User: The target is a DUF1311 domain-containing protein from Francisellaceae: MKKHIVMTLAILPTLVLADKVCDGNTYQINACLKSQMQIYDTKLNDVQNHDIKNFKKYRDNLCYDISSTYKGGTYQAIKYGNCVISLDKWYLQQLKP

The starting design is a 66-residue minibinder: DDDDDDDEIMKVVLVALLILLQQNNGFGPDGPGPSPRQVRWAKKQLRKAAKKSPFAARIAKRALNQ

In silico complex, binder last:
């Protein structure tokens, strides 16, 4: 195959990550995830690191693709938010001394 | 074209990272985590990607030391 997409798609179902910080109905979970993403973006922007823009770009590209595998479902935004938060939490931990 | 290659490389890197994070943290109700085969694939992809760019190398090194 020309691309690794087949391997990536086979792995995508296992990429439901993030802590269960957000709970409730779909509306409450989506609002919570939006708030959490804003909190972590603020923390990322406080870091004086030129890699932050690249990290955010690649994070968004992947998390969008992951969420797209749940097309037509109410889980699409939840999968996107969990993906972003998981990567943000990990990245911030790597930047600690 | 180089940007497209970097985007694809980084998607594979970040997928591999998420697989390793799921292994280490045992996240909630979505099951027990990735299979041993998926973990081996992820580590292989991180090692390959580390040769492609300094950014990928920084991500891969940290992910493999988890």
């Amino acid at each position: 195959m020309k691309k690794h997409i087949v391997m990536t798609l086979a792995i995508l179902p296992t990429l439901v990550l993030a802590d269960k910080v957000c709970d409730g109905n779909t509306y409450q979970i989506n609002a919570c995830l939006k708030s959490q993403m804003q909190i972590y973006d603020t923390k990322l922007n406080d870091v004086q690191n030129h890699d932050i823009k690249n990290f955010k770009k690649y994070r968004d590209n992947l998390c969008y693709d992951i969420s797209s595998t749940y097309k037509g479902g109410t889980y699409q935004a939840i999968k996107y938010g969990n993906c972003v938060i998981s990567l943000d939490k990990w990245y911030l931990q790597q930047l600690k001394p | 074209d180089d940007d497209d290659d970097d985007d694809e490389i980084m998607k594979v890197v970040l997928v591999a990272l998420l697989i390793l994070l799921q292994q280490n943290n045992g996240f909630g109700p979505d099951g027990p985590g990735p299979s041993p085969r998926q973990v081996r694939w992820a580590k292989k992809q991180l090692r390959k990607a580390a040769k492609k760019s300094p950014f990928a190398a920084r991500i891969a090194k940290r992910a493999l030391n988890q």

How does it sit?

Model: Its first helix lays Met10, Leu14, Val15, Leu17 and Leu18 across a hydrophobic surface including target Tyr58, Leu62, Leu87 and Trp90. Its third helix adds Phe55, Ile59 and Arg62. Binder Lys11 and Arg58 form salt bridges with target Asp65 and Asp51, respectively. All structures and binding outcomes here are computed predictions, not measurements.

User: Binder Asp6 grazes target Tyr58, and binder Phe27, in a loop, rests on target Leu17. What happens to binding with D6E/F27Y?

Model: It is predicted to go up, making this the current lead. Binder Glu6 packs against target Tyr58, while binder Tyr27 has no steady partner. Glutamate's longer reach may help, though neither swap is tested alone.

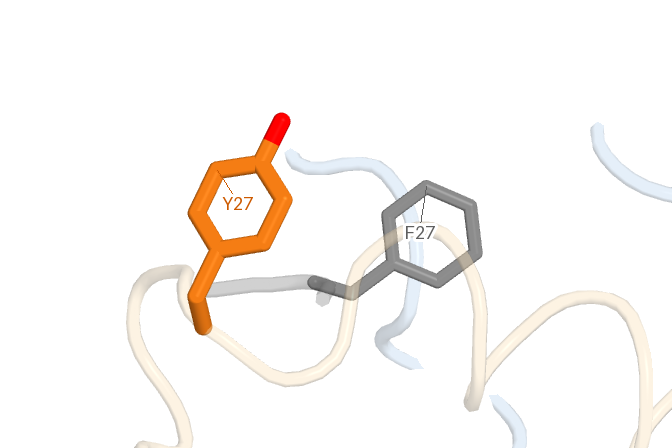
F27Y, with the old binder overlaid on the new pose: old side chain gray, new orange, and target residues, blue elsewhere, too distant to draw. Only one of the repeated predictions is pictured each time, with dashes for its possible hydrogen bonds; the text goes by what most predictions agree on, which may be fewer bonds.

User: Binder Ile59 touches target Trp90 and Tyr91, and binder Arg62 meets target Trp90 and Gln94. Is I59V/R62H affinity-enhancing, affinity-reducing or neutral?

Model: Strongly affinity-reducing, by prediction. The pose shifts, with binder Val59 losing target Tyr91 and binder His62 losing target Trp90, despite a hydrogen bond to target Gln94. The shorter side chains probably cover this aromatic patch less well.

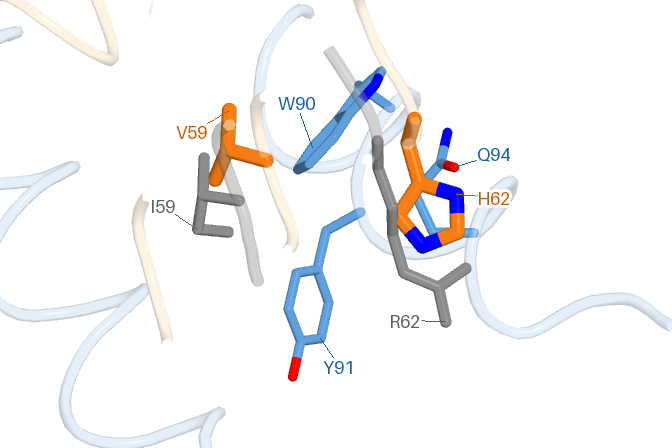
I59V/R62H beside target Trp90, Tyr91 and Gln94.

User: Binder Phe55 nestles among target Asp51, Asn54, Phe55 and Tyr58, and binder Arg62 still lies against target Trp90 and Gln94. How does binding shift, if at all, with F55I/R62F?

Model: It shifts far downward in the prediction, leaving no reliable pose. Losing the ring at binder position 55 may leave a gap, but either swap could be responsible.

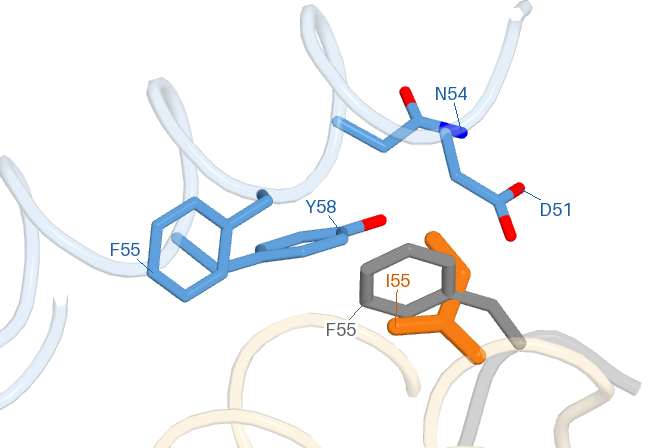
F55I overlaid on the earlier pose, with target Asp51, Asn54, Phe55 and Tyr58.

User: Binder Gln22 touches target Leu15, and Trp41, in the binder's second helix, touches target Met7. True or false: Q22E/W41E strengthens binding.

Model: False; predicted binding is essentially unchanged, so the lead stays. Binder Glu22 hydrogen-bonds to the backbone of target Val16, perhaps offsetting the contact lost at binder position 41.

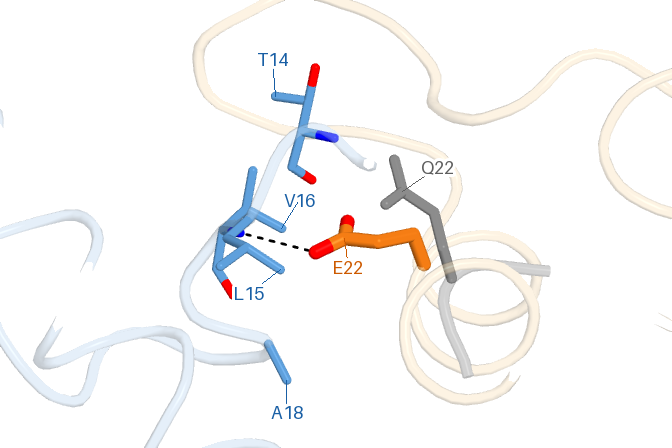
Q22E near target Thr14, Leu15, Val16 and Ala18.

User: Binder Val15 contacts target Thr8, Leu12 and Leu62, while binder Gln23 has no lasting partner. Imagine the lead with only V15S/Q23Y changed. How would affinity compare?

Model: Comparable affinity is expected. Binder Ser15 only brushes target Thr8 and Leu62, and binder Tyr23 stays free, suggesting that valine's packing here is dispensable.

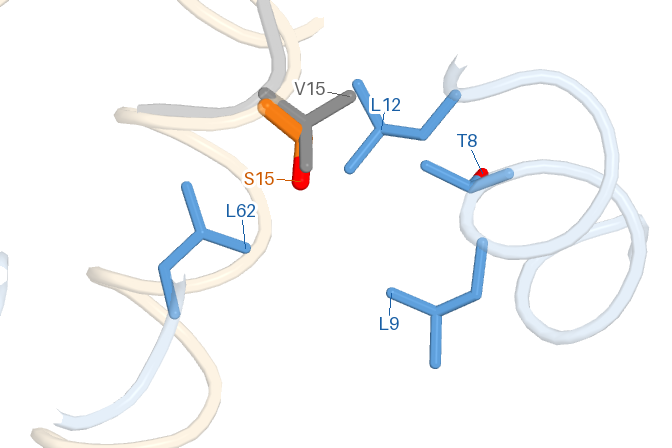
V15S among target Thr8, Leu9, Leu12 and Leu62.

User: Binder Glu6 leans on target Tyr58, and binder Gln22 on target Leu15. Would you estimate that E6F/Q22I strengthens, weakens or preserves binding?

Model: Weakens it greatly, by this estimate, and no dependable pose emerges. Both swaps replace polar side chains with hydrophobic ones, which may suit these positions poorly, but their effects cannot be separated.

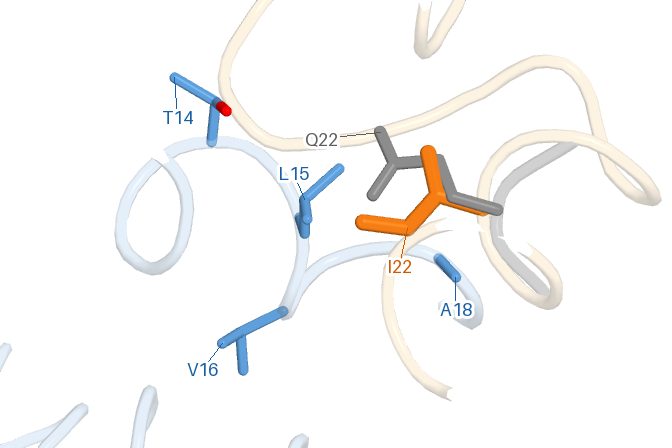
Q22I overlaid on the earlier pose, with target Thr14, Leu15, Val16 and Ala18.

User: Binder Asp7 skims target Lys57, Tyr58 and Asn61, and the binder's loop residue Asn25 skims target Ala18. What happens with D7E/N25G?

Model: Predicted binding stays put. Binder Glu7 hydrogen-bonds to target Asn61, but binder Lys11 loses that partner and binder Gly25 makes no steady contact. Gains and losses may cancel.

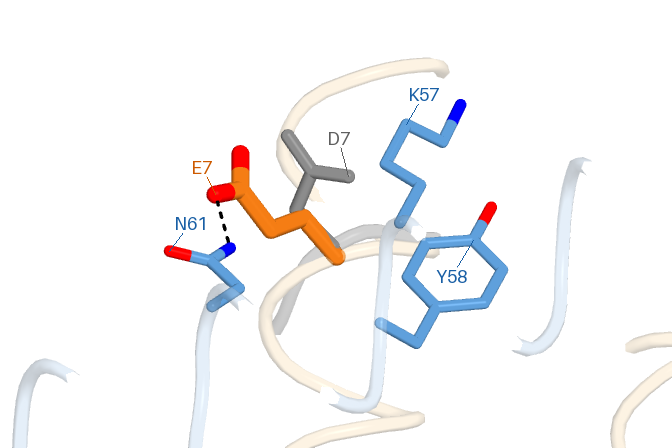
D7E beside target Lys57, Tyr58 and Asn61.

User: D7S/Q66E changes that same lightly engaged Asp7, plus binder Gln66, which hydrogen-bonds to target Trp90. How would you classify it?

Model: Neutral, as modelled. Binder Ser7 gains a hydrogen bond to target Asn61, while binder Glu66 lets go of target Trp90, plausibly an even trade.

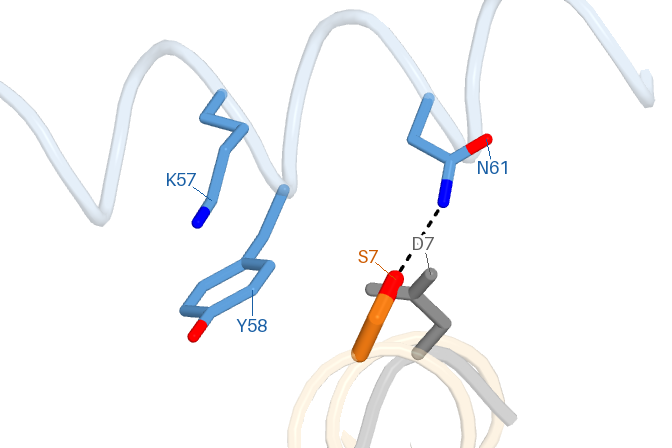
D7S with target Lys57, Tyr58 and Asn61.

User: Binder Glu8 touches target Ile5, and binder Leu14 sits against target Tyr58, Leu62 and Leu87. Does binding shift with E8R/L14G?

Model: It doesn't shift appreciably in the prediction. Binder Arg8 disengages and binder Gly14 hardly reaches target Leu62. Losing a leucine so cheaply is surprising, but new packing elsewhere, including binder Leu18 against target Leu62, may compensate.

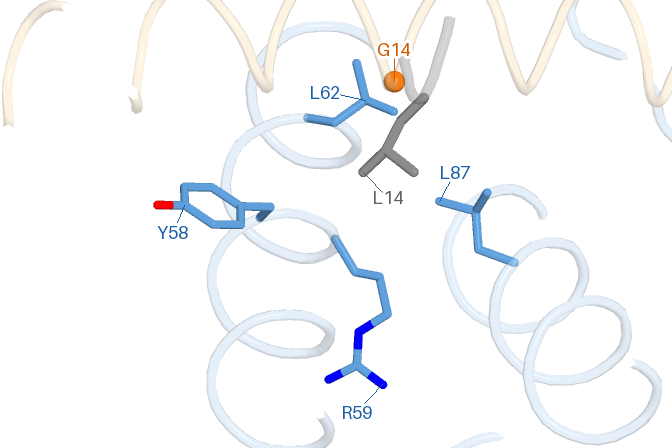
L14G among target Tyr58, Arg59, Leu62 and Leu87.

User: Binder Gln22 rests on target Leu15, and binder Arg58 pairs with target Asp51. True or false: Q22E/R58M strengthens binding.

Model: False; computed binding is about the same. Binder Met58 cannot keep the salt bridge, while binder Glu22 hydrogen-bonds to the backbone of target Leu17. Perhaps the bridge contributes little, or the new bond replaces it.

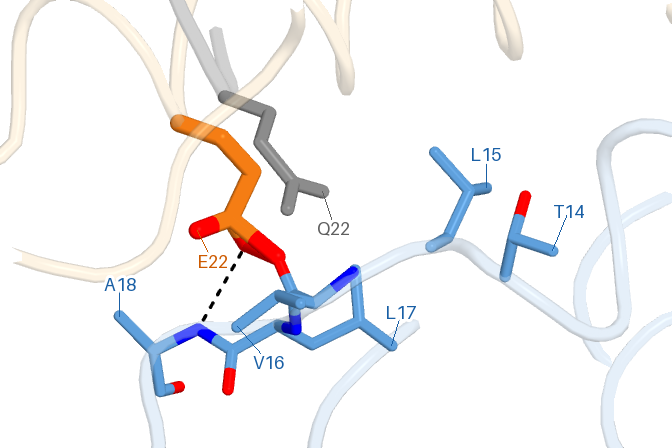
Q22E alongside target Thr14 through Ala18.

User: Binder Glu6 contacts target Tyr58, and Gln38, in the binder's second helix, grazes target Ile11. How would a version with E6F/Q38F compare?

Model: Much lower affinity is predicted, with no trustworthy pose. E6F has now accompanied this result with different partners, which casts suspicion on it without clearing Q38F.

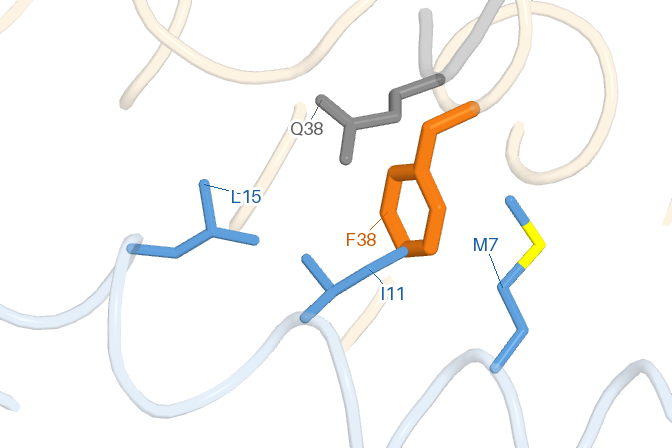
Q38F overlaid on the earlier pose, with target Met7, Ile11 and Leu15.

User: Binder Asp7 lightly touches target Lys57, Tyr58 and Asn61, and binder Val15 meets target Thr8, Leu12 and Leu62. What is your best estimate for D7E/V15S?

Model: It preserves binding, by this estimate. Binder Glu7 lies against target Tyr58 and hydrogen-bonds to target Asn61, while binder Ser15 keeps target Thr8. Both swaps again appear tolerated.

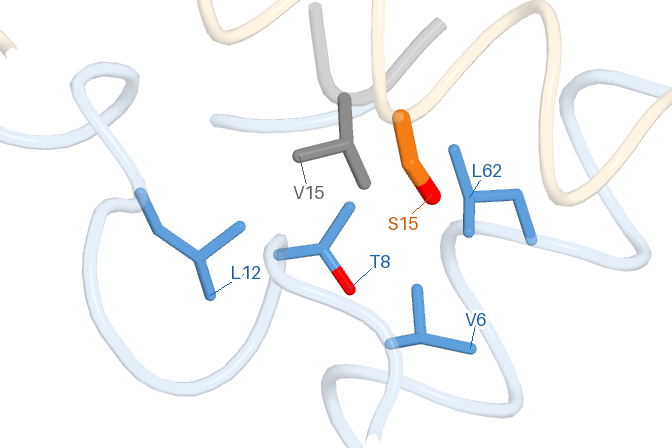
V15S near target Val6, Thr8, Leu12 and Leu62.

User: Binder Glu6 and Phe55 both touch target Tyr58, the latter also meeting target Asp51, Asn54 and Phe55. What happens with E6N/F55V?

Model: Predicted binding drops steeply, and the pose is uncertain. As with isoleucine, a smaller branched side chain may fail to replace the binder's ring, although losing its Glu6 could also explain this round.

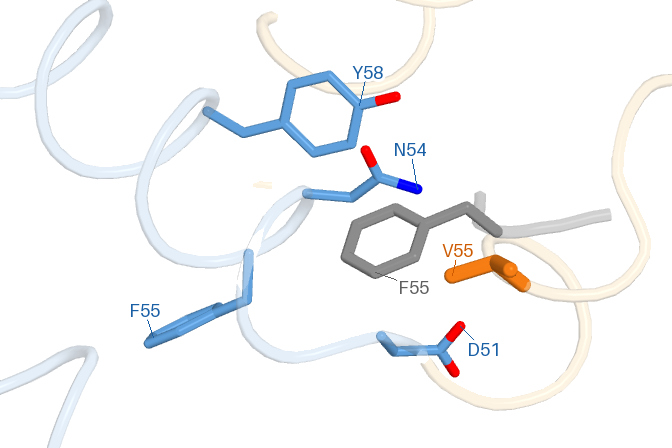
F55V with target Asp51, Asn54, Phe55 and Tyr58.

User: Binder Val15 lies against target Thr8, Leu12 and Leu62, while the binder's loop residue Gly28 has no regular partner. Classify V15Q/G28D.

Model: Predicted neutral, so the current lead still carries only D6E/F27Y. Binder Gln15 retains target Leu62 and binder Asp28 stays unengaged. Position 15 seems to accept polar side chains of different lengths.

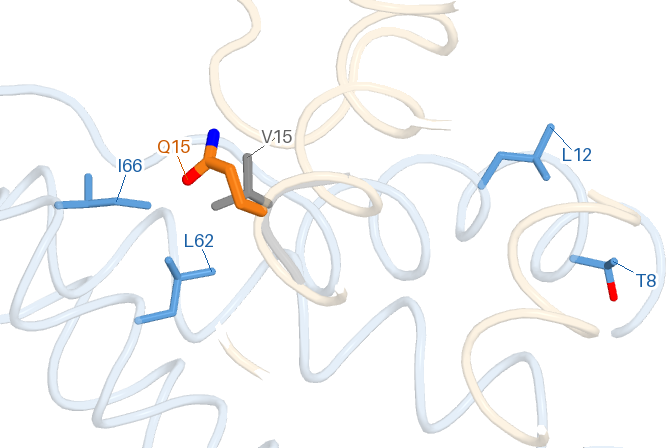
V15Q among target Thr8, Leu12, Leu62 and Ile66.

User: Asp5, in the binder's opening loop, has no steady contact, and binder Arg62 touches target Trp90 and Gln94. How does binding shift, if at all, with D5T/R62L?

Model: It shifts upward in the prediction, and both swaps join the current lead. Binder Leu62 keeps arginine's partners and adds target Tyr91, while binder Asp7 gains a hydrogen bond to target Asn61. Binder Thr5 stays free, so leucine's nonpolar fit against the rings is a plausible explanation, though this round doesn't isolate it.

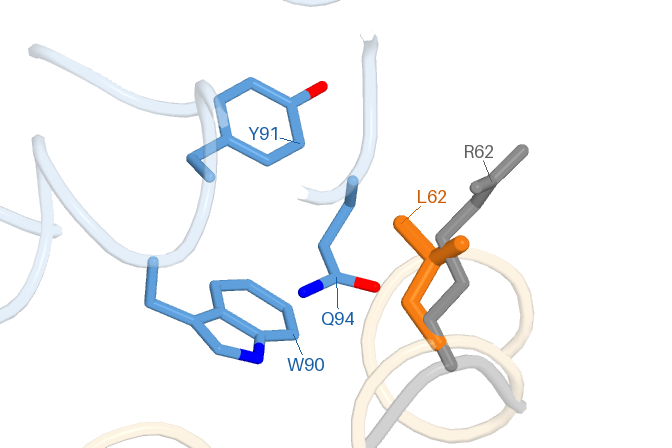
R62L beside target Trp90, Tyr91 and Gln94.

User: Binder Leu18 contacts target Leu17 and Leu87, and the binder's loop residue Pro29 has no stable partner. True or false: L18V/P29G strengthens binding.

Model: True, predicted binding improves, and this becomes the current lead. Binder Val18 settles against target Leu15 and Leu17, and binder Gly29 brushes target Val16 and Ala18. Binder Asp7 switches its hydrogen bond to target Tyr58. A smaller side chain and a more flexible loop may together let the binder reseat.

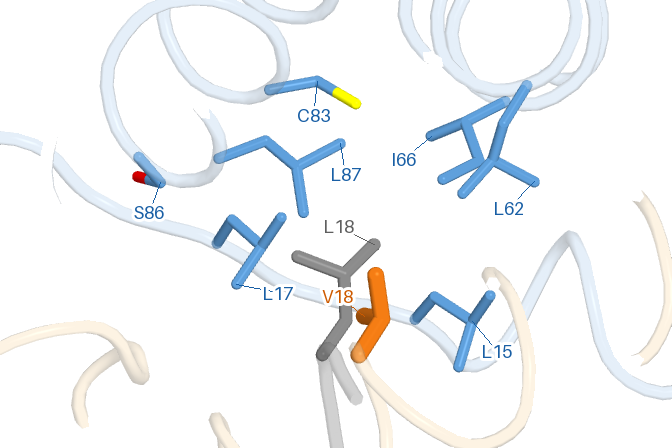
L18V with target residues including Leu15, Leu17, Leu62 and Leu87.

User: Binder Asp7 now also forms a salt bridge with target Lys57, and binder Ile59 rests on target Tyr91. Imagine this lead with D7E/I59L. How would affinity compare?

Model: Far lower affinity is expected. Binder Glu7 keeps the bridge but loses the bond to target Tyr58. Binder Leu59 adds target Trp90, yet binder Tyr27 loses its backbone hydrogen bond with target Ala18, and binder Asp4 and Glu6 lose their holds on target Lys2 and Tyr58, respectively. The local gain may disturb the wider fit.

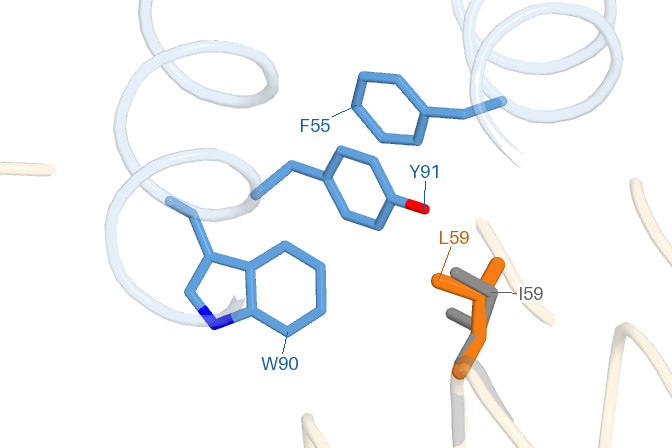
I59L near target Phe55, Trp90 and Tyr91.

User: Binder Gly28 grazes target Val16 and Ala18, with binder Ile59 still on target Tyr91. Would you estimate that G28E/I59L strengthens, weakens or preserves binding?

Model: Weakens, by this estimate. Binder Glu28 reaches target Lys20 and binder Leu59 adds target Trp90, but the same binder Glu6 and Tyr27 interactions disappear. The repetition suggests that leucine's different branching at position 59 unsettles the interface, though it is never tested alone.

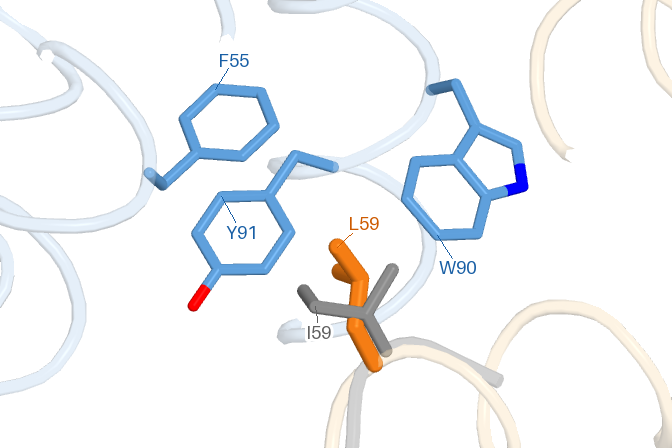
I59L in the G28E/I59L variant, with target Phe55, Trp90 and Tyr91.

User: Which design comes out best overall?

Model: The one carrying D5T/D6E/L18V/F27Y/P29G/R62L, predicted to bind far better than the start: DDDDTEDEIMKVVLVALVILLQQNNGYGGDGPGPSPRQVRWAKKQLRKAAKKSPFAARIAKLALNQ

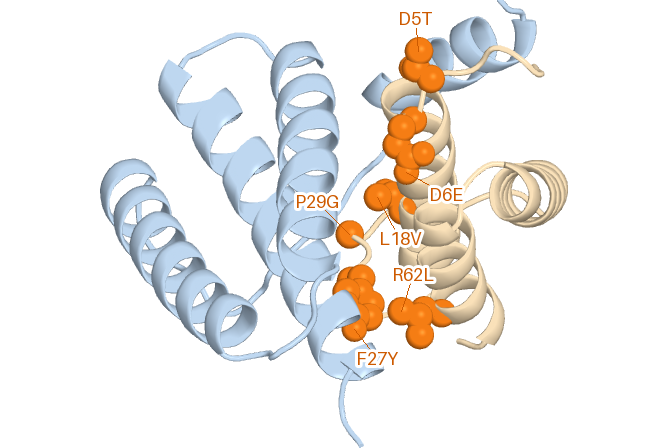
The whole final complex, with the target pale blue, the binder pale orange and side chains changed from the start as orange spheres.

User: What does this target want from a binder?

Model: The predictions favor a hydrophobic core with polar edges. Binder Met10, Leu14, Leu17, Val18 and Leu21 cover target Leu15, Leu17, Tyr58, Leu62, Leu87 and Trp90. On the binder's third helix, they favor aromatic Phe55, beta-branched Ile59 against target Tyr91, and aliphatic Leu62 across target Trp90 and Tyr91.

Around that core, acidic binder Asp4 and Glu8 pair with target Lys2, and binder Asp7 with target Lys57, while binder Lys11 meets target Asp65 and binder Glu6 lies on target Tyr58. In the favored binder loop, which contains Gly29, Tyr27 bonds to the backbone of target Ala18 and packs against target Ser86, Lys89 and Trp90.

Binder position 15 tolerates serine or glutamine, position 22 glutamate, and position 14 even glycine, all without predicted gain. The predictions argue against replacing binder Glu6 with phenylalanine or asparagine, Phe55 with isoleucine or valine, or Ile59 with valine or leucine. Because every round pairs its swaps, each single-position preference remains an inference.